Let's begin with a nanobody modelled against a glycosyltransferase subfamily 4-like N-terminal domain-containing protein from a marine sediment metagenome.

Here is the target: MRISFTGTSHRDLTKRQWGELLAYLTKHREEINRIHHGDCINADTQFHALVEHLGMRHLVVLHPPRSSKKRAFCSAPISAAPAPYLKRNRKLATICDVLLAAPAQEREIQRSGTWATIRYARALGRPVKIFIP

And here is the starting design: DVQLVESGGGLVQPGGSLRLSCAASESISSTHFLAWYRQGPGEQRELVAVIPSKRAKIYADSVKGRFTISRDNAKNMVYLLMSNLRPEDTAVYYCNRLYRRPWGQGTQVTVSS

Folding the sequences together gives this model.
């Protein structure tokens, strides 16, 4: 099972989101064979720490932003070239069997990168697991 | 930006103990994720322990039961208490907010008989 993760670069994951993500990754550990995320500060790095904790770093492919300010440079075996926001969101939604999303707000908003990725994944018929704050 | 400075490394014998310290330049928010990483000779930097804003700590399997991460928000400090040290624990240890650049210089721990 290939998974993608999307979350905000503007704030940290909540304790609830982080704990539920750990539980999900633990439950599906034997099924997961590829992990994609955006290599941004905050949510992506906190997700990445769970992946490292579970010994799953070898499955990671990074999809970094062009902005060096937002880019975390997580340690992973594979990193795509930096790309613009919309291209990265579409790639994350397209390449996965399941999208894991940790939005900053429970309600959907138009100008959220996380919610934009969710909308794109749903339009493609990809299963989405939402981790509300 | 919060700067984090590592200290407390040194040379110890196998079975020995050390306490690493991480001093923050400013007040550490109770919501900050804080972590210890290490990098051994010729190895990639690896996660050792994470302490989120509250009590839920995680540890790498290789250090569980031997290492303890803690924080003192009043003193703007993060600690790593290392017990029963082994030669494979030899590394430069880094304190960080989970991949927030720049990384500090780290503190060298060498476990050798």
């Amino acid at each position: 099972m290939r998974i993608s993760f999307t979350g905000t670069s503007h704030r940290d994951l909540t304790k609830r989101q982080w704990g539920e993500l750990l539980a999900y990754l633990t439950k599906h550990r034997e099924e997961i064979n590829r992990i994609h995320h955006g290599d941004c500060i905050n949510a992506d790095t906190q997700f990445h720490a769970l992946v490292e904790h579970l010994g799953m770093r070898h499955l990671v492919v990074l999809h970094p932003p062009r902005s060096s300010k937002k880019r975390a440079f997580c340690s992973a075996p594979i990193s795509a070239a930096p790309a613009p926001y919309l291209k990265r969101n579409r790639k994350l939604a397209t390449i996965c069997d399941v999208l894991l999303a940790a939005p900053a707000q429970e309600r959907e908003i138009q100008r959220s990168g996380t919610w934009a990725t969710i909308r794109y994944a749903r339009a493609l018929g990809r299963p989405v697991k939402i981790f509300i704050p | 930006d919060v700067q984090l400075v590592e200290s407390g490394g040194g040379l110890v014998q196998p079975g020995g103990s050390l306490r690493l310290s991480c001093a923050a330049s400013e007040s550490i928010s109770s919501t900050h994720f804080l972590a210890w990483y290490r990098q051994g000779p010729g190895e990639q930097r690896e996660l050792v322990a994470v302490i989120p804003s509250k009590r839920a700590k995680i540890y790498a399997d290789s250090v569980k039961g031997r290492f303890t991460i803690s924080r003192d928000n009043a003193k703007n400090m993060v600690y790593l208490l290392m017990s029963n040290l082994r030669p494979e624990d030899t590394a430069v240890y880094y304190c960080n907010r989970l991949y927030r650049r720049p990384w500090g210089q780290g503190t060298q721990v060498t476990v050798s008989s």

Numbering runs sequentially along each chain, without an antibody scheme. The binder's CDR1 and CDR2 gather around Trp18, on a target helix. CDR3 lies along a second target helix, near Thr45, and reaches the loops carrying Asn42 and Phe73. From the binder's framework, Leu47 rests on that second helix, and Arg45 hydrogen bonds through its backbone to target Arg57.

All the structures and binding changes we'll discuss are computed, and none has been checked by experiment.

## Mutant 1: L98K

We start in CDR3 with L98K, which is predicted to destabilize the complex severely. The binder's Leu98 sits against target Gln46 and Ala49, its backbone hydrogen bonded to Thr45. With lysine, no reliable binding arrangement emerges, so we can only infer that this patch of helix accommodates a charge poorly. We keep the starting design.

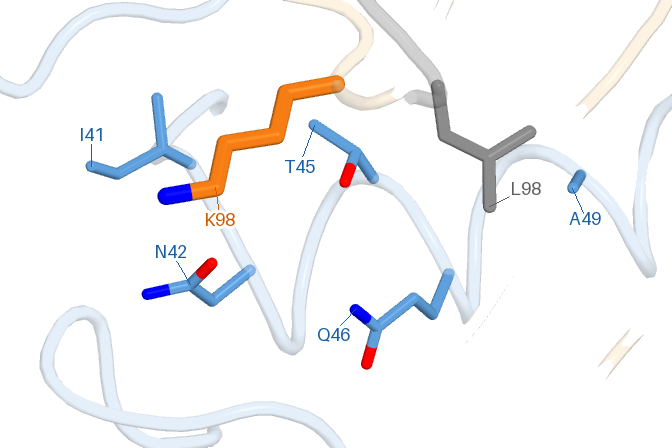
L98K laid onto the earlier pose, with the old side chain gray, the new one orange, and target residues including Thr45, Gln46 and Ala49 blue. Each close-up shows one of several predicted models, with close polar atoms joined by dashes; the text goes by what most predictions agree on, which may be fewer bonds.

## Mutant 2: R55D

With R55D, in CDR2, predicted affinity rises. The arginine has no lasting partner on the target, and the aspartate only grazes target Lys15. Trading a positive charge for a negative one near a lysine plausibly helps even without close contact. This becomes the best design so far.

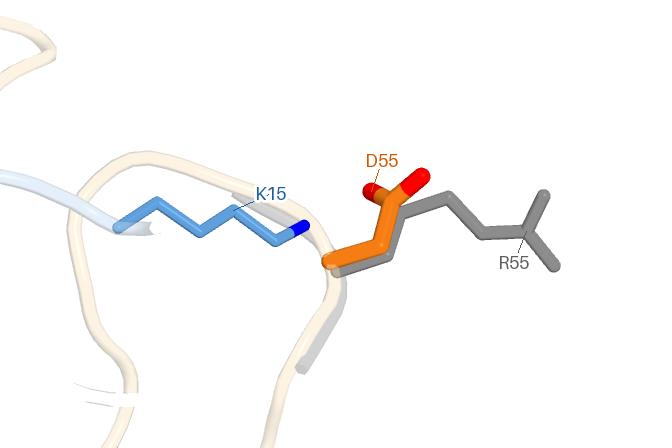
R55D beside target Lys15.

## Mutant 3: F33W+Y99R

Computed binding goes down sharply with F33W+Y99R. In CDR1, tryptophan keeps the phenylalanine's contacts with target Asp12, Trp18 and Gln46. In CDR3, Tyr99 lies between the target's Thr45 helix and Ala72 loop, hydrogen bonding to Glu52. Arginine bonds to the backbone of target Phe73 instead, and loses His48, Glu52 and Ser75. That makes position 99 the likelier culprit, though this pair cannot prove it. Neither replacement is kept.

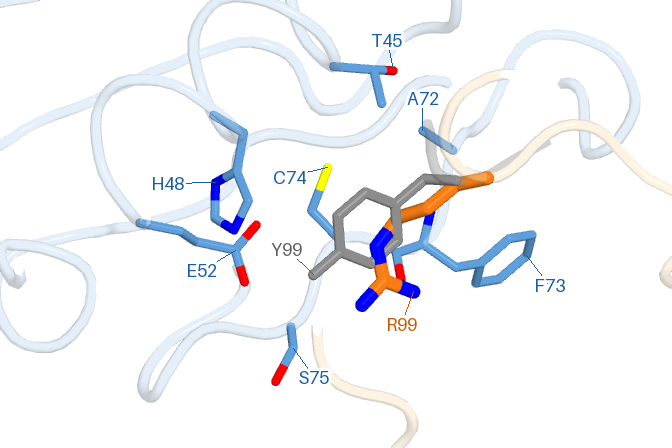
Y99R among target Thr45, His48, Glu52 and the loop from Ala72 to Ser75.

## Mutant 4: K54A+L98V

K54A+L98V is predicted to be neutral. In CDR2, alanine gives up only a faint contact with target Lys15. In CDR3, valine keeps the backbone hydrogen bond to target Thr45 and leans on that residue in place of Gln46 and Ala49. A smaller hydrophobic side chain seems acceptable here, unless the two replacements offset each other. The best design so far is unchanged.

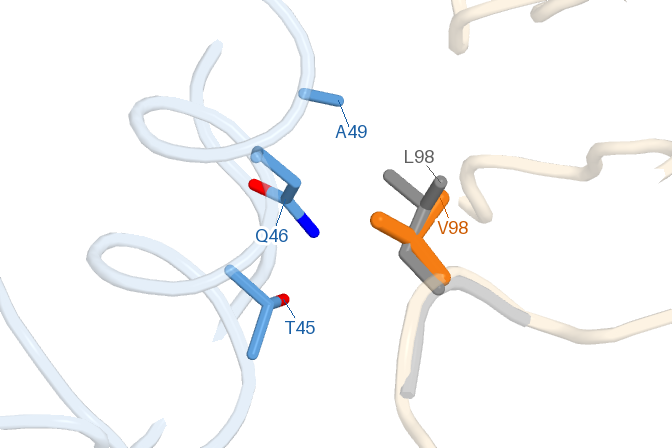
L98V with target Thr45, Gln46 and Ala49.

## Mutant 5: Y99K+R101K

The CDR3 pair Y99K+R101K is predicted to be strongly deleterious. It removes both the well-surrounded tyrosine ring and the arginine that rests on target Phe73. Lysine lacks the flat face of either, which may matter, but the binder cannot be placed with enough certainty to examine new contacts. We set this mutant aside.

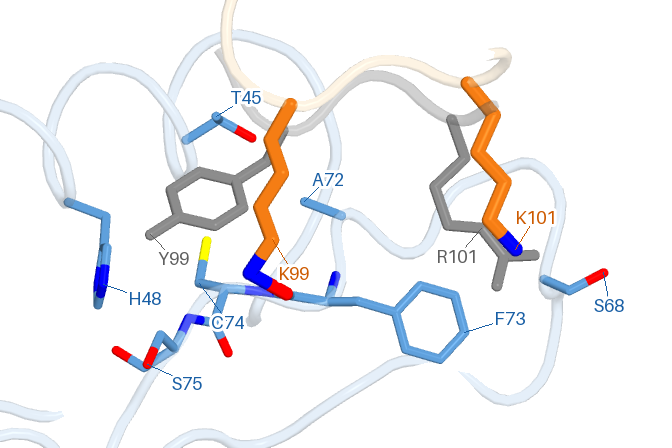
Y99K+R101K near target Thr45, His48, Ala72 and Phe73.

## Mutant 6: F33H

In CDR1, F33H is predicted to impair binding. Histidine still meets target Asp12, Trp18 and Gln46, and even adds a hydrogen bond to the backbone of Leu13. So the contacts alone don't explain the loss. Perhaps taking a more polar ring out of water costs more than the new bond repays. The binder keeps Phe33.

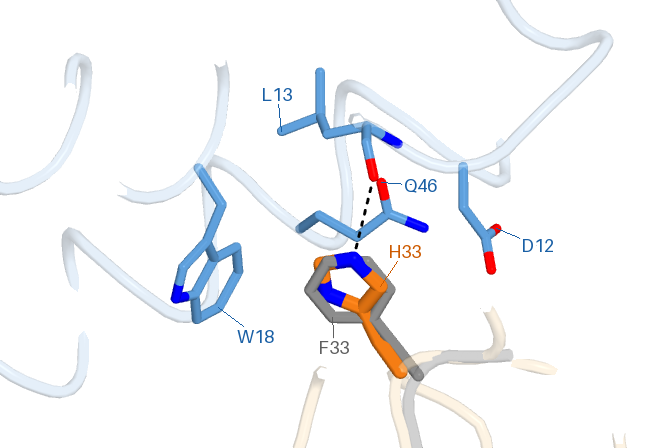
F33H with target Asp12, Leu13, Trp18 and Gln46.

## Mutant 7: Y99T

Now take Y99T, for which predicted affinity falls steeply. The tyrosine's whole set of target contacts disappears, including the Glu52 hydrogen bond. Threonine settles against target Asn42, pairing backbone to backbone, while binder Arg97 gains a salt bridge to target Asp12. Apparently threonine is too short to span helix and loop, and the rearranged CDR3 cannot compensate. Tyrosine stays.

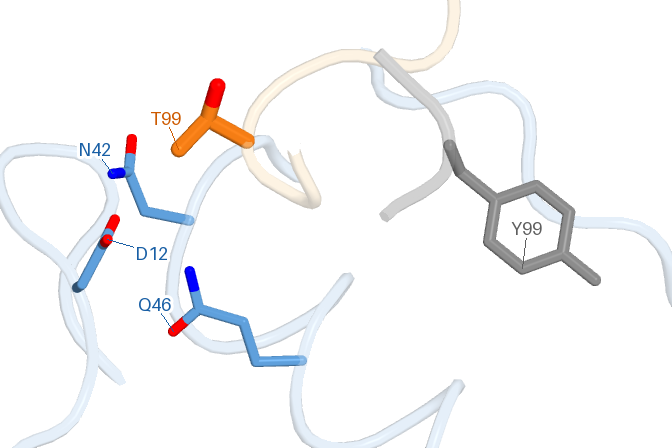
Y99T, with the old binder laid onto the new pose, near target Asp12, Asn42 and Gln46.

## Mutant 8: Y99E

At the same position, Y99E is predicted to destabilize the complex greatly, and we discard it. The model offers no trustworthy placement. Chemically, glutamate removes the aromatic ring and could bring a negative charge toward target Glu52, where the tyrosine makes a hydrogen bond.

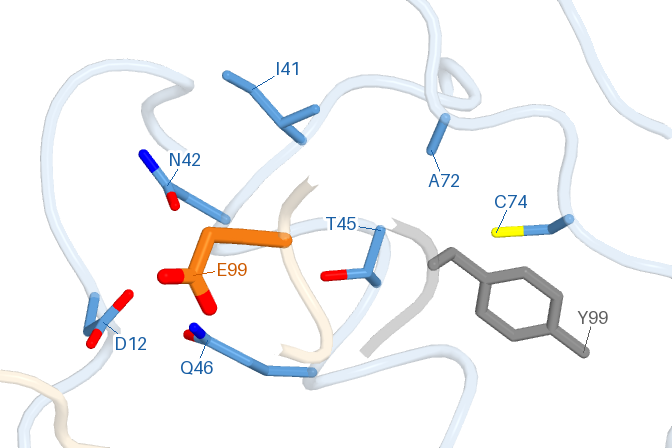
Y99E laid onto the earlier pose, with target residues including Asn42, Thr45, Ala72 and Cys74.

## Mutant 9: A56F+Y59L

Over in CDR2, A56F+Y59L is predicted to improve binding. Binder Ala56 has no regular target contact, whereas phenylalanine reaches Lys15, Trp18 and Gly19. Leu59 loses the backbone hydrogen bond that Tyr59 makes to target His53, and only brushes that residue. Framework Tyr37 also gains a hydrogen bond to target Glu52. Covering more of the helix is an attractive explanation, but the replacements arrive together. Both go into the best design so far.

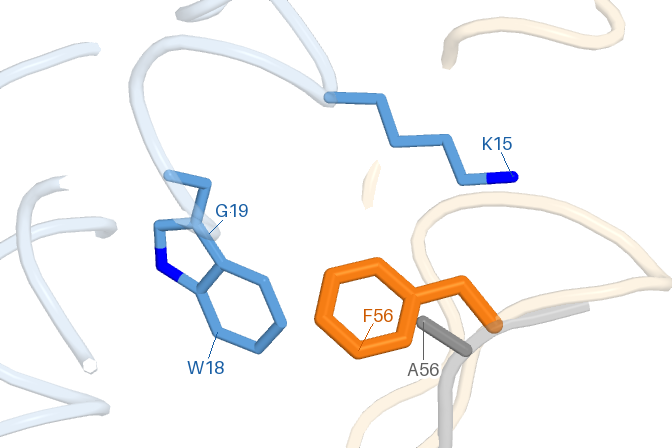
A56F with target Lys15, Trp18 and Gly19.

## Mutant 10: F56V

F56V leaves computed binding about where it was. Valine holds on to target Lys15 but no longer reaches Trp18 or Gly19. The ring's extra contacts therefore seem dispensable, which cautions us against crediting them for the previous gain. We continue with Phe56.

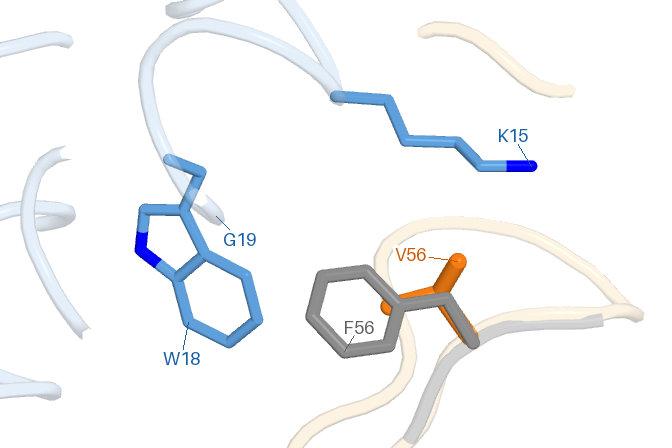
F56V beside target Lys15, Trp18 and Gly19.

## Mutant 11: H32R+R100N

H32R+R100N is predicted to impair binding badly. In CDR1, arginine exchanges a glancing contact with target Asp12 for a hydrogen bond to the Leu13 backbone. In CDR3, Arg100 lies against target Ile41 and hydrogen bonds to Asn42, and the shorter asparagine does neither. Binder Val50 also loses target Trp18. Lost reach at position 100 is a reasonable suspect, though either replacement could contribute. Both are dropped.

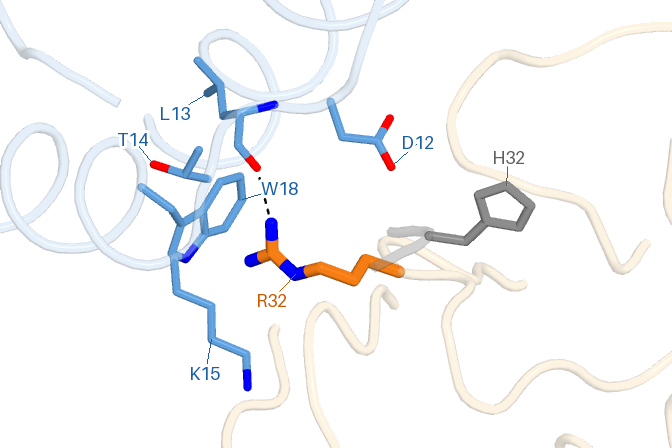
H32R near target Asp12, Leu13, Thr14, Lys15 and Trp18.

## Mutant 12: P52Q+I58L

The CDR2 pair P52Q+I58L is predicted to stabilize the complex. Proline touches target Trp18, while the longer glutamine lies against Lys15 as well. Leucine keeps the isoleucine's target partners, Trp18 and His53. Elsewhere, binder His32 settles onto target Asp12, although framework hydrogen bonds to target Glu52 and Arg57 are lost. A closer fit around the tryptophan may explain the gain, but we can't assign it to either replacement. This is now the best design so far.

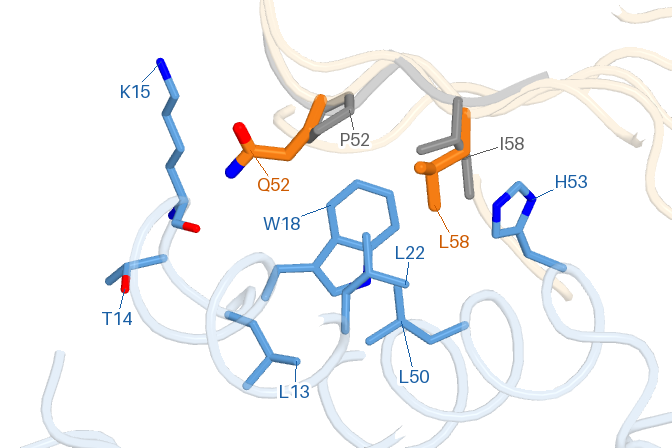
P52Q+I58L with target residues including Lys15, Trp18 and His53.

## Mutant 13: V50E+L59F

With V50E+L59F, also in CDR2, predicted affinity falls a long way. Beforehand, binder Val50 rests on target Trp18 and Leu59 skims target His53. Afterward, there is no dependable pose to inspect. Forcing a carboxylate against the tryptophan seems the likelier problem, though phenylalanine is not tested alone. We keep neither.

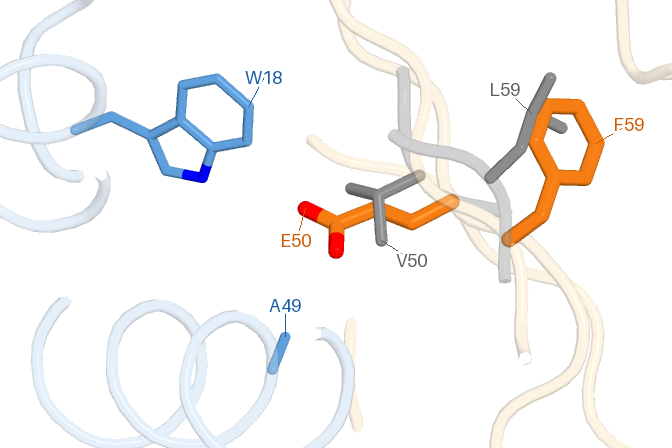
V50E+L59F with target Trp18 and Ala49.

## Mutant 14: Y99F

What about Y99F? It is predicted to be highly deleterious. Without the hydroxyl, the hydrogen bond to target Glu52 is gone, and the ring makes only marginal contact with Ile41, Thr45 and Ala72. Binder Leu98 also loses its packing against target Thr45. This suggests that the hydroxyl helps seat the ring, and that being aromatic is not enough. Tyr99 remains.

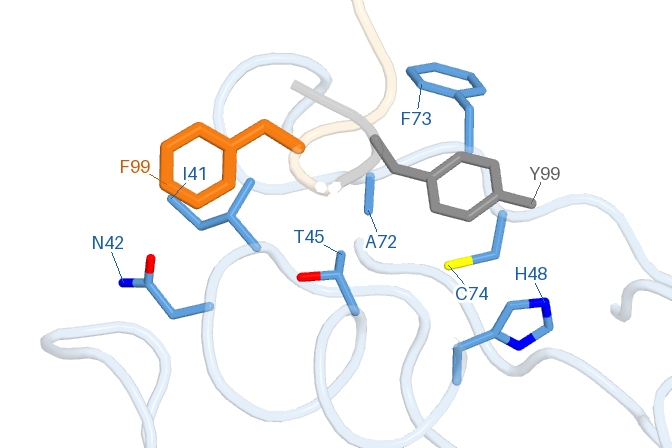
Y99F among target residues including Ile41, Thr45, His48 and Ala72.

## Mutant 15: R100K

Next door in CDR3, computed binding goes down markedly with R100K. Lysine preserves the charge and a hydrogen bond to target Asn42, but loses the packing against Ile41. Farther away, binder His32, Phe33 and Gln52 lose their contacts with target Asp12, Leu13 and Trp18, respectively. Arginine's length and flat tip may help hold the whole binder in position, and we retain it.

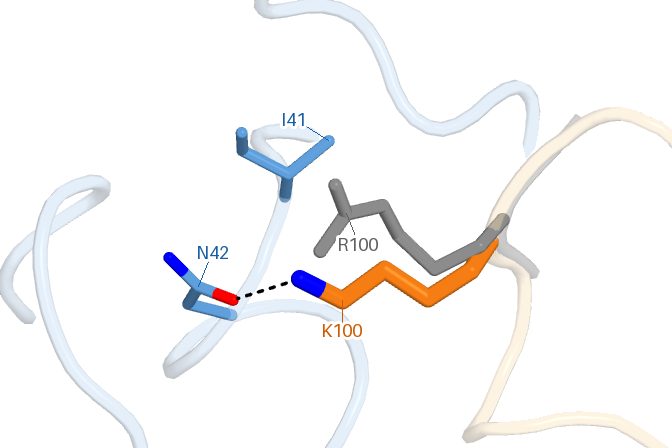
R100K beside target Ile41 and Asn42.

## Mutant 16: S53D

S53D, in CDR2, is predicted to destabilize the complex substantially. Serine hardly meets target Lys15, whereas aspartate forms a salt bridge with it. Yet binder His32, Phe33 and Gln52 lose the same contacts as in the previous mutant. One reading is that the new ion pair draws the loops out of a better fit. Ser53 stays.

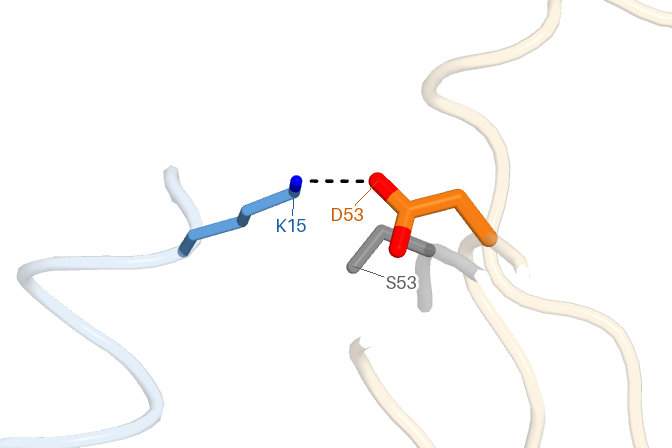
S53D beside target Lys15.

## Mutant 17: L59M

Predicted affinity holds steady with L59M. Both side chains make only passing contact with target His53, so this CDR2 position probably has little reason to prefer one to the other. The best design so far keeps leucine.

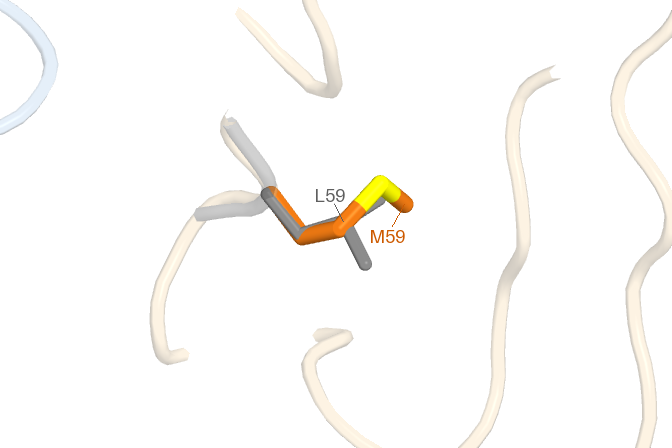
L59M, with no target residue close enough to be drawn.

## What this target wants

The best design overall carries P52Q+R55D+A56F+I58L+Y59L, all in CDR2, and its predicted affinity is far above that of the start.

Here is its sequence: DVQLVESGGGLVQPGGSLRLSCAASESISSTHFLAWYRQGPGEQRELVAVIQSKDFKLLADSVKGRFTISRDNAKNMVYLLMSNLRPEDTAVYYCNRLYRRPWGQGTQVTVSS

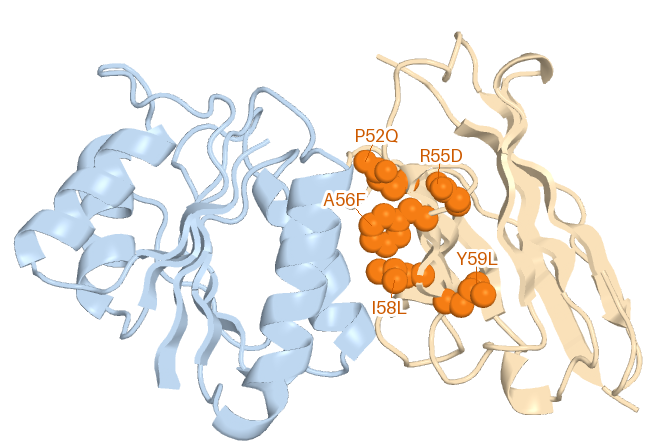
The whole final complex, with the target pale blue, the binder pale orange, and side chains that differ from the start as orange spheres.

In this confidently modelled interface, the predictions favor keeping the original CDR3. Binder position 99 wants tyrosine, with its ring between helix and loop and its hydrogen bond to target Glu52. Position 100 wants arginine against target Ile41 and Asn42. Even conservative replacements at these positions carry large predicted costs. Position 98 suits leucine, and apparently valine, but not lysine.

Around target Trp18, the predictions favor a mostly hydrophobic surface: binder Phe33, Val50 and Leu58, together with Gln52, and phenylalanine or valine nearby at 56. Position 59 accepts leucine or methionine. Aspartate is preferred to arginine at 55, where it forms a salt bridge with target Lys15 in the final model.

The predictions argue against histidine at 33, aspartate at 53 and, less certainly, glutamate at 50. A new hydrogen bond or salt bridge can accompany weaker computed binding here, so judge each one by what happens to the packing around it.